Designing a nanobody against a HicB family protein

The surface this nanobody covers is a set of beta strands and their adjoining loops, where hydrophobic side chains and histidines lie beside several acidic residues. It belongs to a HicB family protein from Alphaproteobacteria.

Target sequence: MIFEFGNEAMDLREYKGHSAVIEFDDEDEIFVGHVAGVTDLVGFHAKTVTGLETAFHEAVDDYLRILAKAAG

Starting nanobody: QVQLQESGGGLVQAGGSLRLSCAASGNSISRYMMGWYRQAPGKEREFVAGIFGGDTNYADSVKGRFTISRDNAKNTVYLQMNSLKPEDTAVYYCAAVPYGSSKHYWGQGTQVTVSS

Predicted starting complex, target first:
Amino acid sequence: MIFEFGNEAMDLREYKGHSAVIEFDDEDEIFVGHVAGVTDLVGFHAKTVTGLETAFHEAVDDYLRILAKAAG
Amino acid sequence: QVQLQESGGGLVQAGGSLRLSCAASGNSISRYMMGWYRQAPGKEREFVAGIFGGDTNYADSVKGRFTISRDNAKNTVYLQMNSLKPEDTAVYYCAAVPYGSSKHYWGQGTQVTVSS
Repeated sequence: MIFEFGNEAMDLREYKGHSAVIEFDDEDEIFVGHVAGVTDLVGFHAKTVTGLETAFHEAVDDYLRILAKAAG
Repeated sequence: QVQLQESGGGLVQAGGSLRLSCAASGNSISRYMMGWYRQAPGKEREFVAGIFGGDTNYADSVKGRFTISRDNAKNTVYLQMNSLKPEDTAVYYCAAVPYGSSKHYWGQGTQVTVSS
């Protein structure tokens, strides 16, 4: 997987059926993203590409735990 | 820290429409994911709609009837509610979540009551 900074090719693989939308925040020099298509506002961030994938997976896992508790 | 104030709620007959507004101050909504949640009496607050840049999502129960939008120049988020049903009766809350976070900042809510 090749990452480029800016608005190009910031594409993480789906995780547990969920995808991410990623941007680079030039002011804070940090990657920011959100989990697409979920019934909540779920965001994550990281300073590195490796950290970004980890943060994305953690955000999805946290969302799924919340969803499972609501379902009972 | 962003501050949110909802308006536009009220009493409406089933099949009717309302447009909710969420005016933000203290920071630009361009730095936030924005959304609408609702809470009916005796129920937990539930997600209704969310907007992040050009990405939107809706709860299944409101798809095709509700539309979220934002106007960054007015620092305001809207929820257009069409084909309203009695089960849409709730207090509607605007939420702001900073990009890269899941920390929700809430408005005070606006009541929507749909009579049959």

The structures and binding outcomes here all come from a predictive model and are not measured. Numbering is sequential along each chain and follows no antibody scheme.

At the start, binder Arg31 in CDR1 forms salt bridges with target Glu27 and Asp28, while binder Met33 and Val97 rest against target Leu41. CDR2 covers target His34, and framework Tyr37 and Phe47 meet the loop around target Asp40. Each variant is made from, and compared with, the best design so far, called the parent.

1. V97F and S101N, both in CDR3, reduce predicted binding. In the parent, Val97 sits against target Leu41 and Ser101 makes a backbone hydrogen bond with target Gly43. The variant has no reliable pose, so its contacts are unknown. Phenylalanine may be too bulky here, but the two edits cannot be separated.

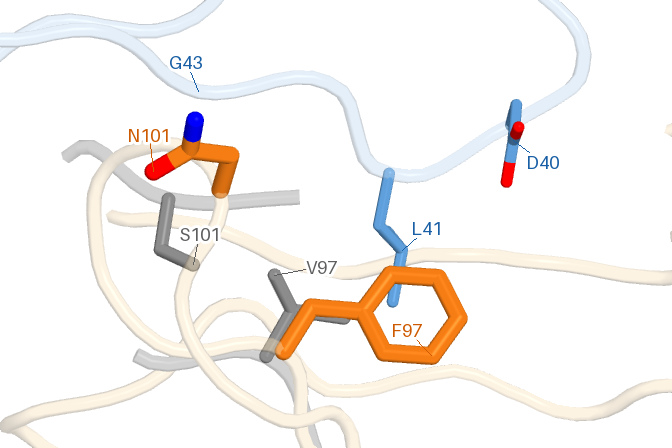
V97F and S101N near target Asp40, Leu41 and Gly43, with old side chains gray, new ones orange and target residues blue. Dashes in these pictures mark polar contacts in a single prediction; a bond that most other predictions lack is treated as absent in the text.

2. With G54T and N57D in CDR2, the variant ranks far better and becomes the parent. Gly54 has no stable contact, whereas Thr54 hydrogen bonds to target Glu23 through both backbone and side chain. Asp57 bonds to the backbone of target Gly37, replacing the bond from Asn57 to target Val38. A hydroxyl suits a carboxylate partner, so Thr54 plausibly contributes, though neither edit is tested alone.

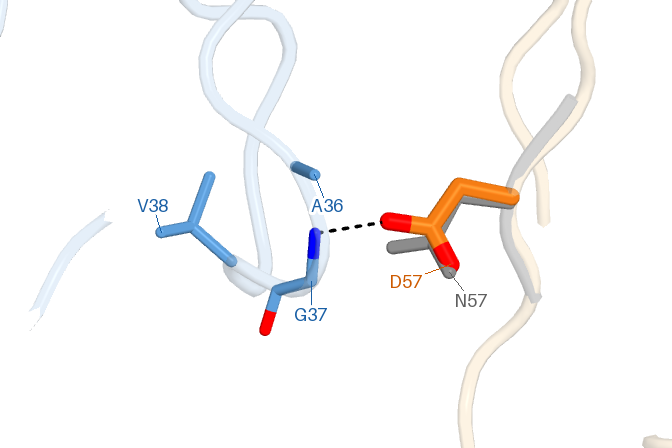
N57D beside target Ala36, Gly37 and Val38.

3. R31T in CDR1 plus A95N, Y99N and G100V in CDR3 is far inferior by the score. No dependable pose emerges. The edits remove the charge that pairs with target Asp28 and the ring lying on target Val32 and Gly33. They also add a branched side chain where the binder backbone bonds to target Gly43. Any of these could be costly.

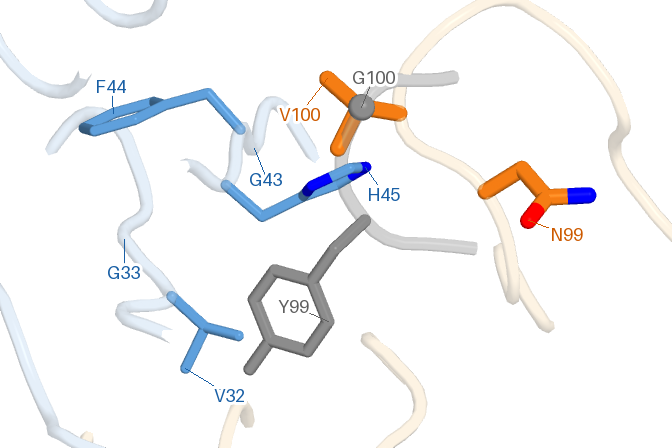
Y99N and G100V near target Val32, Gly33 and Gly43.

4. M33D in CDR1 and S102G in CDR3 greatly reduce predicted binding. Met33 lies across target Leu41, Val42 and Gly43, while the shorter Asp33 hardly reaches that stretch. Ser102 has only a glancing contact with target Ile66 to lose, so the likelier cause is a carboxylate replacing hydrophobic packing.

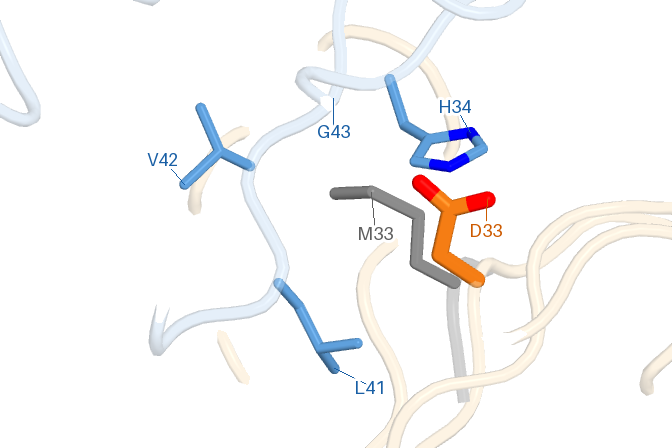
M33D facing target His34, Leu41, Val42 and Gly43.

5. F52P in CDR2 improves predicted binding and is carried forward. Proline touches target His34 and Leu41, as phenylalanine does. Elsewhere, binder Arg31 gains a salt bridge to target Asp25 and binder Met33 reaches target His34, while some framework packing on Leu41 is lost. The benefit may come from how the loops settle.

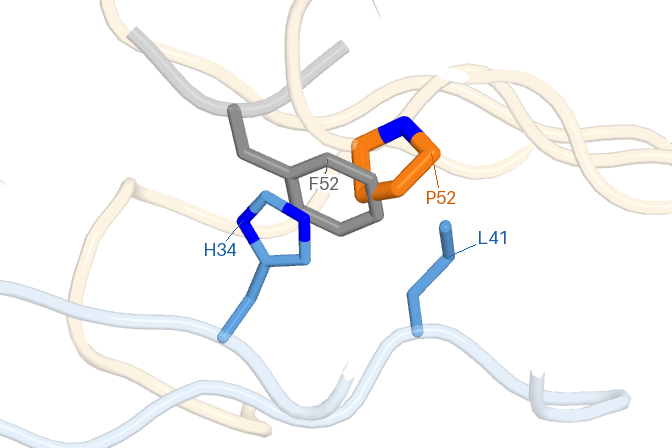
F52P against target His34 and Leu41.

6. The CDR2 pair G53K and D55L ranks far worse. Gly53 only grazes target His34, while Lys53 reaches target Glu23 and Val32 and pairs with Asp25. However, Leu55 cannot keep the hydrogen bond from Asp55 to target His34, and in the shifted pose binder Arg31 loses target Asp25 and Glu27. The new salt bridge apparently does not repay those losses.

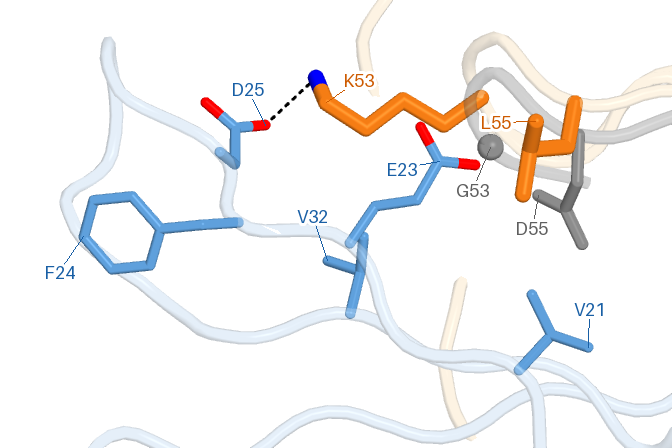
G53K and D55L near target Glu23, Asp25 and Val32.

7. D55P alone is inferior by the score. Pro55 makes no lasting contact, so the side-chain hydrogen bond to target His34 disappears, and binder Asp57 also lets go of target Gly37. This suggests that Asp55 is useful, although proline may additionally distort the loop.

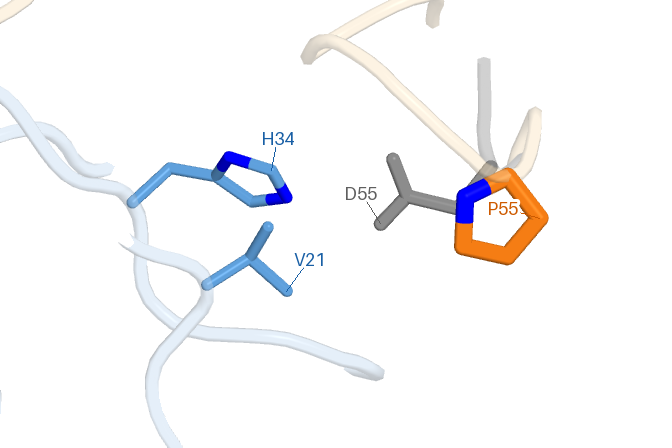
D55P beside target Val21 and His34.

8. P52F with G53I leaves predicted binding essentially unchanged, and the parent stays. Phe52 keeps the contacts with target His34 and Leu41. Ile53 adds packing against target Glu23, Asp25 and Val32, plus a backbone hydrogen bond to Glu23. The pose moves and binder Arg31 loses target Asp25, so gains and losses may cancel.

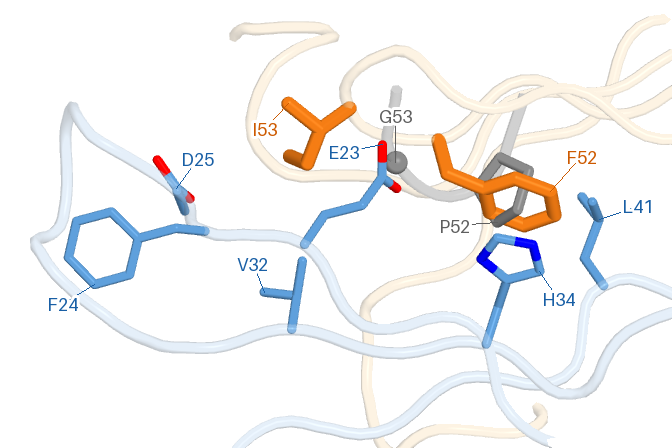
P52F and G53I with target Glu23, Asp25, Val32, His34 and Leu41.

9. Predicted binding is sharply reduced by M33E and D57L, and the binder cannot be placed with confidence. In the parent, Met33 contacts target His34 and Leu41, and Asp57 bonds to the backbone of target Gly37. Leucine's side chain cannot make that bond. Glutamate is close to methionine in length, so, taken with variant 4, the result hints that acidic character is unwelcome at binder position 33.

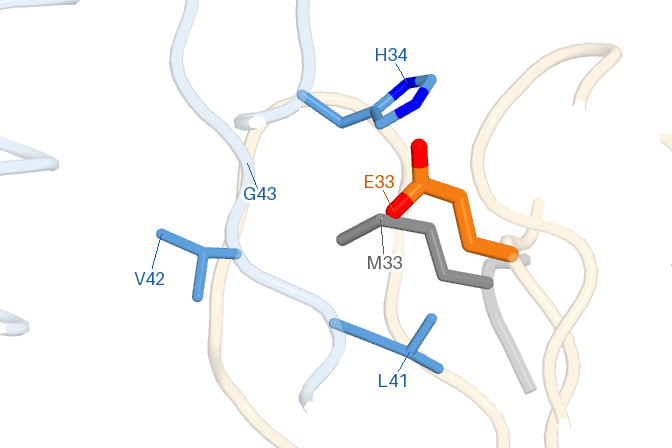
M33E near target His34, Leu41, Val42 and Gly43.

10. Combining I51T, G53L, D55W and G100D gives a variant that ranks far worse. Leu53 and Trp55 find new packing on the target strands, but the hydrogen bond to target His34 goes. Asp100 merely leans on target His45, where Gly100 makes backbone bonds to target Phe44 and His45. The pose also shifts, parting binder Arg31 from target Asp25 and Glu27. Added bulk seems a poor trade for these polar contacts.

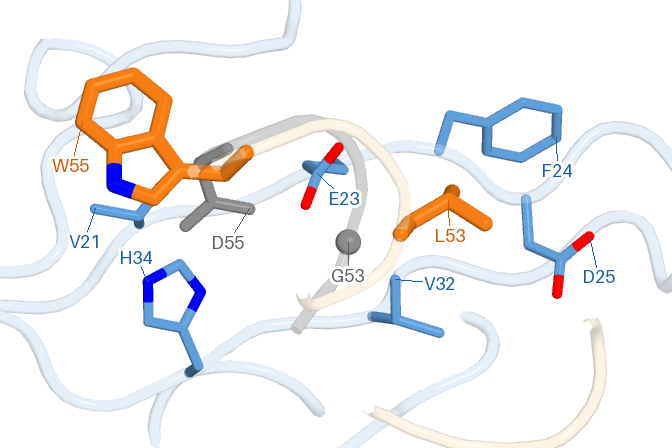
G53L and D55W over target Val21, Glu23, Val32 and His34.

11. R31G and Y58L reduce predicted binding. Arg31 pairs with target Asp25, Glu27 and Asp28, and glycine keeps none of this. Tyr58 only brushes target Thr39, a contact leucine drops, so losing the positive charge at the acidic patch is the more likely explanation.

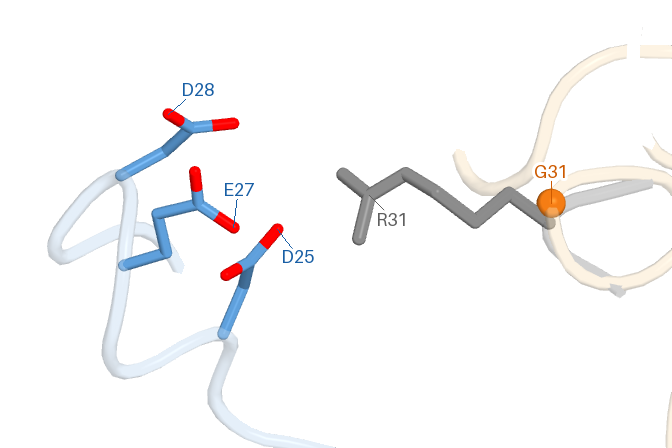
R31G opposite target Asp25, Glu27 and Asp28.

12. S30R in CDR1 ranks worse. Ser30 has no regular partner, and Arg30 forms salt bridges with target Asp25 and Glu27. Yet binder Arg31 loses those same partners as the pose shifts, so here the second arginine appears mainly to displace the first.

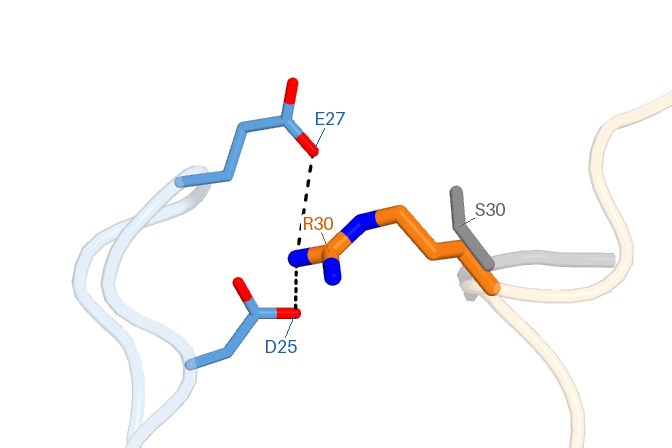
S30R near target Asp25 and Glu27.

13. G53I by itself is far inferior by the score. In place of glycine's light touch on target His34, Ile53 contacts only target Val32. Binder Arg31 loses target Glu27, Pro52 loses target Leu41, and Asp57 loses its bond to target Gly37. Variant 8 differs only in having Phe52, which suggests that neighboring proline keeps the isoleucine from seating well.

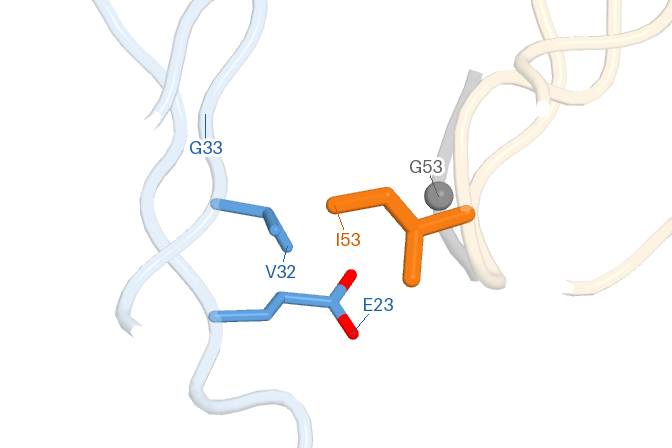
G53I beside target Glu23, Val32 and Gly33.

14. S30R, P52F, G53I and D57M together are superior by the score, and all are carried forward. In a shifted pose, Arg30 pairs with target Asp25, Glu27 and Asp28, taking the first two from binder Arg31. Phe52 covers target His34 and Leu41, and Ile53 again lies on target Glu23, Asp25 and Val32. Met57 exchanges the bond to target Gly37 for hydrophobic contact with target Val38. Relative to variant 8, the additions are S30R and D57M, so one or both seem to tip the balance in this setting.

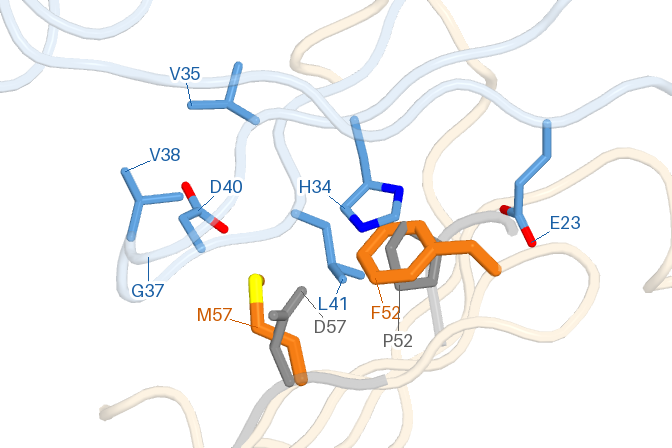
P52F and D57M with target His34, Gly37, Val38 and Leu41.

15. T54H and G100L strongly reduce predicted binding. His54 keeps the backbone bond to target Glu23 but lacks the one from threonine's hydroxyl. Leu100 touches target His45 instead of bonding to the backbone of target Gly43, and binder Tyr99 comes away from target Gly33, Gly43 and Phe44. A side chain at position 100 may hold CDR3 off the strand.

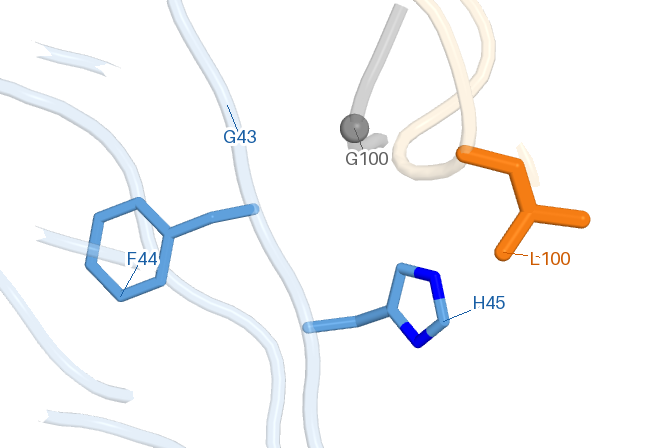
G100L along target Gly43, Phe44 and His45.

16. The variant with G50L and D55L ranks far worse and has no trustworthy pose. Gly50 lies just within reach of target Leu41, where leucine may not fit. Asp55 contacts target Val21 and hydrogen bonds to target Glu23 and His34, and leucine cannot supply the side-chain bond to the histidine. Either edit could be responsible.

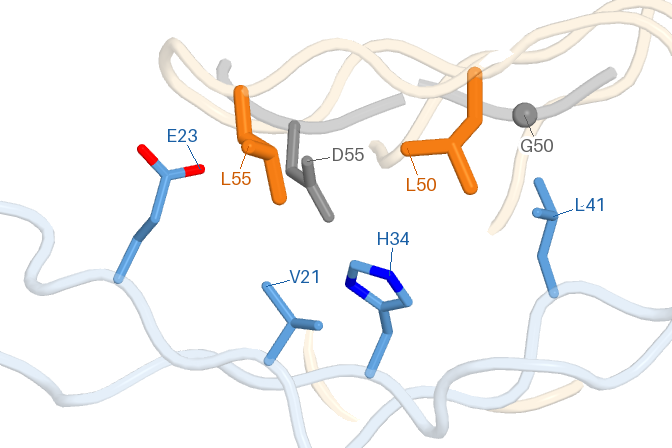
G50L and D55L near target Val21, Glu23, His34 and Leu41.

17. F52Y with S101T is inferior by the score. Tyr52 retains the packing on target His34 and Leu41, and Thr101, like serine, scarcely meets target Gly43. Binder Asp55 slips off target Val21 and binder Tyr99 off target Gly33, but the edited residues' own contacts do not explain the result.

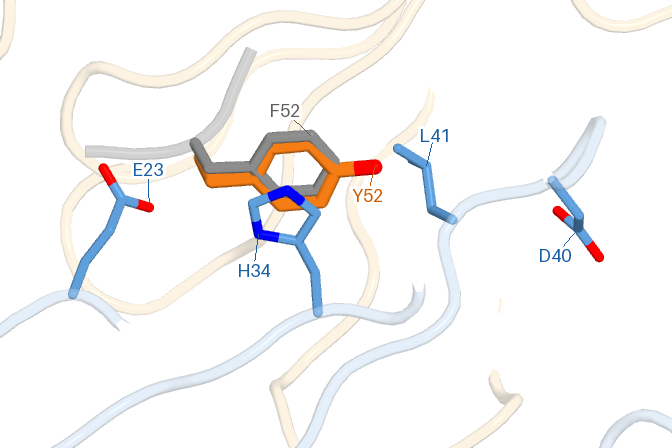
F52Y among target Glu23, His34, Asp40 and Leu41.

18. R30S, I53R, D55F and M57I leave predicted binding greatly reduced. Ser30 gives up the salt bridges to target Asp25, Glu27 and Asp28, and Arg53 restores only the one to Asp25. Phe55 stays against target Val21, Glu23 and His34 without hydrogen bonding, while Ile57 only skims target Val38 and Asp40. Several losses probably add up.

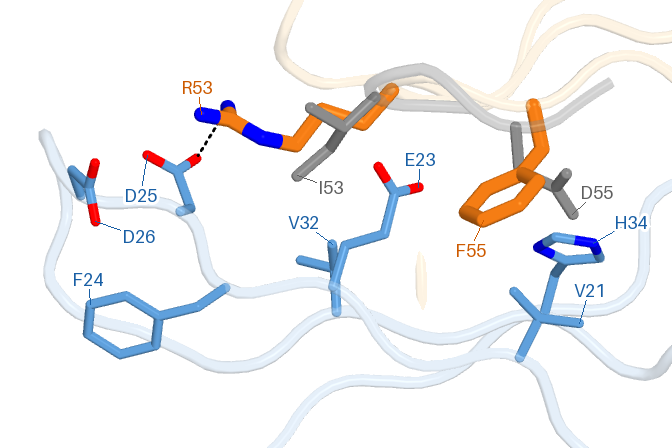
I53R and D55F near target Val21, Glu23, Asp25 and His34.

The best design overall is variant 14, which carries S30R, G53I, G54T and N57M relative to the start. It ranks far better than the starting nanobody, and its interface is confidently predicted.

Final sequence: QVQLQESGGGLVQAGGSLRLSCAASGNSIRRYMMGWYRQAPGKEREFVAGIFITDTMYADSVKGRFTISRDNAKNTVYLQMNSLKPEDTAVYYCAAVPYGSSKHYWGQGTQVTVSS

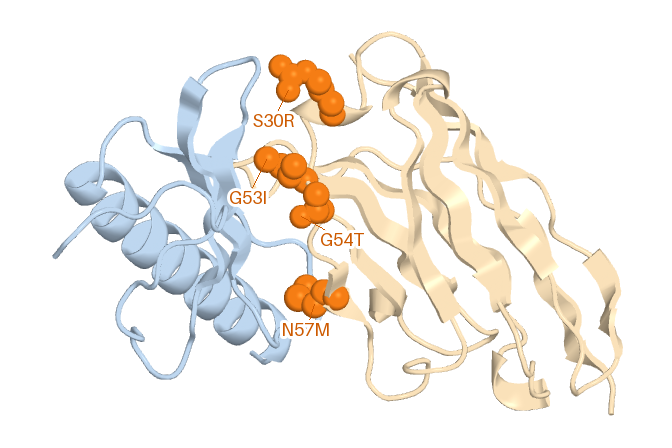
The final complex, with the target pale blue, the binder pale orange and side chains that differ from the start as orange spheres.

Against this target, the predictions favor arginines at binder positions 30 and 31, facing target Asp25, Glu27 and Asp28. In CDR2 they favor hydrophobic Phe52, Ile53 and Met57, which cover target Leu41, Val32 and Val38 respectively, with small polar Thr54 and Asp55 hydrogen bonding to target Glu23 and His34. The best design also keeps nonpolar Met33, Phe47 and Val97 around target Leu41, and Tyr37 and His104 as hydrogen bond partners for target Asp40. Aromatic Tyr99 and tiny Gly100 lie along the strand containing target Gly43.

The predictions disfavor acids at binder position 33, removal of Arg31, and replacement of Asp55 or Gly100, although most of that evidence comes from combined edits. They also disfavor adding Arg30 or Ile53 singly to a binder with Pro52. Both belong to the best design alongside Phe52 and Met57, so these positions are best judged together.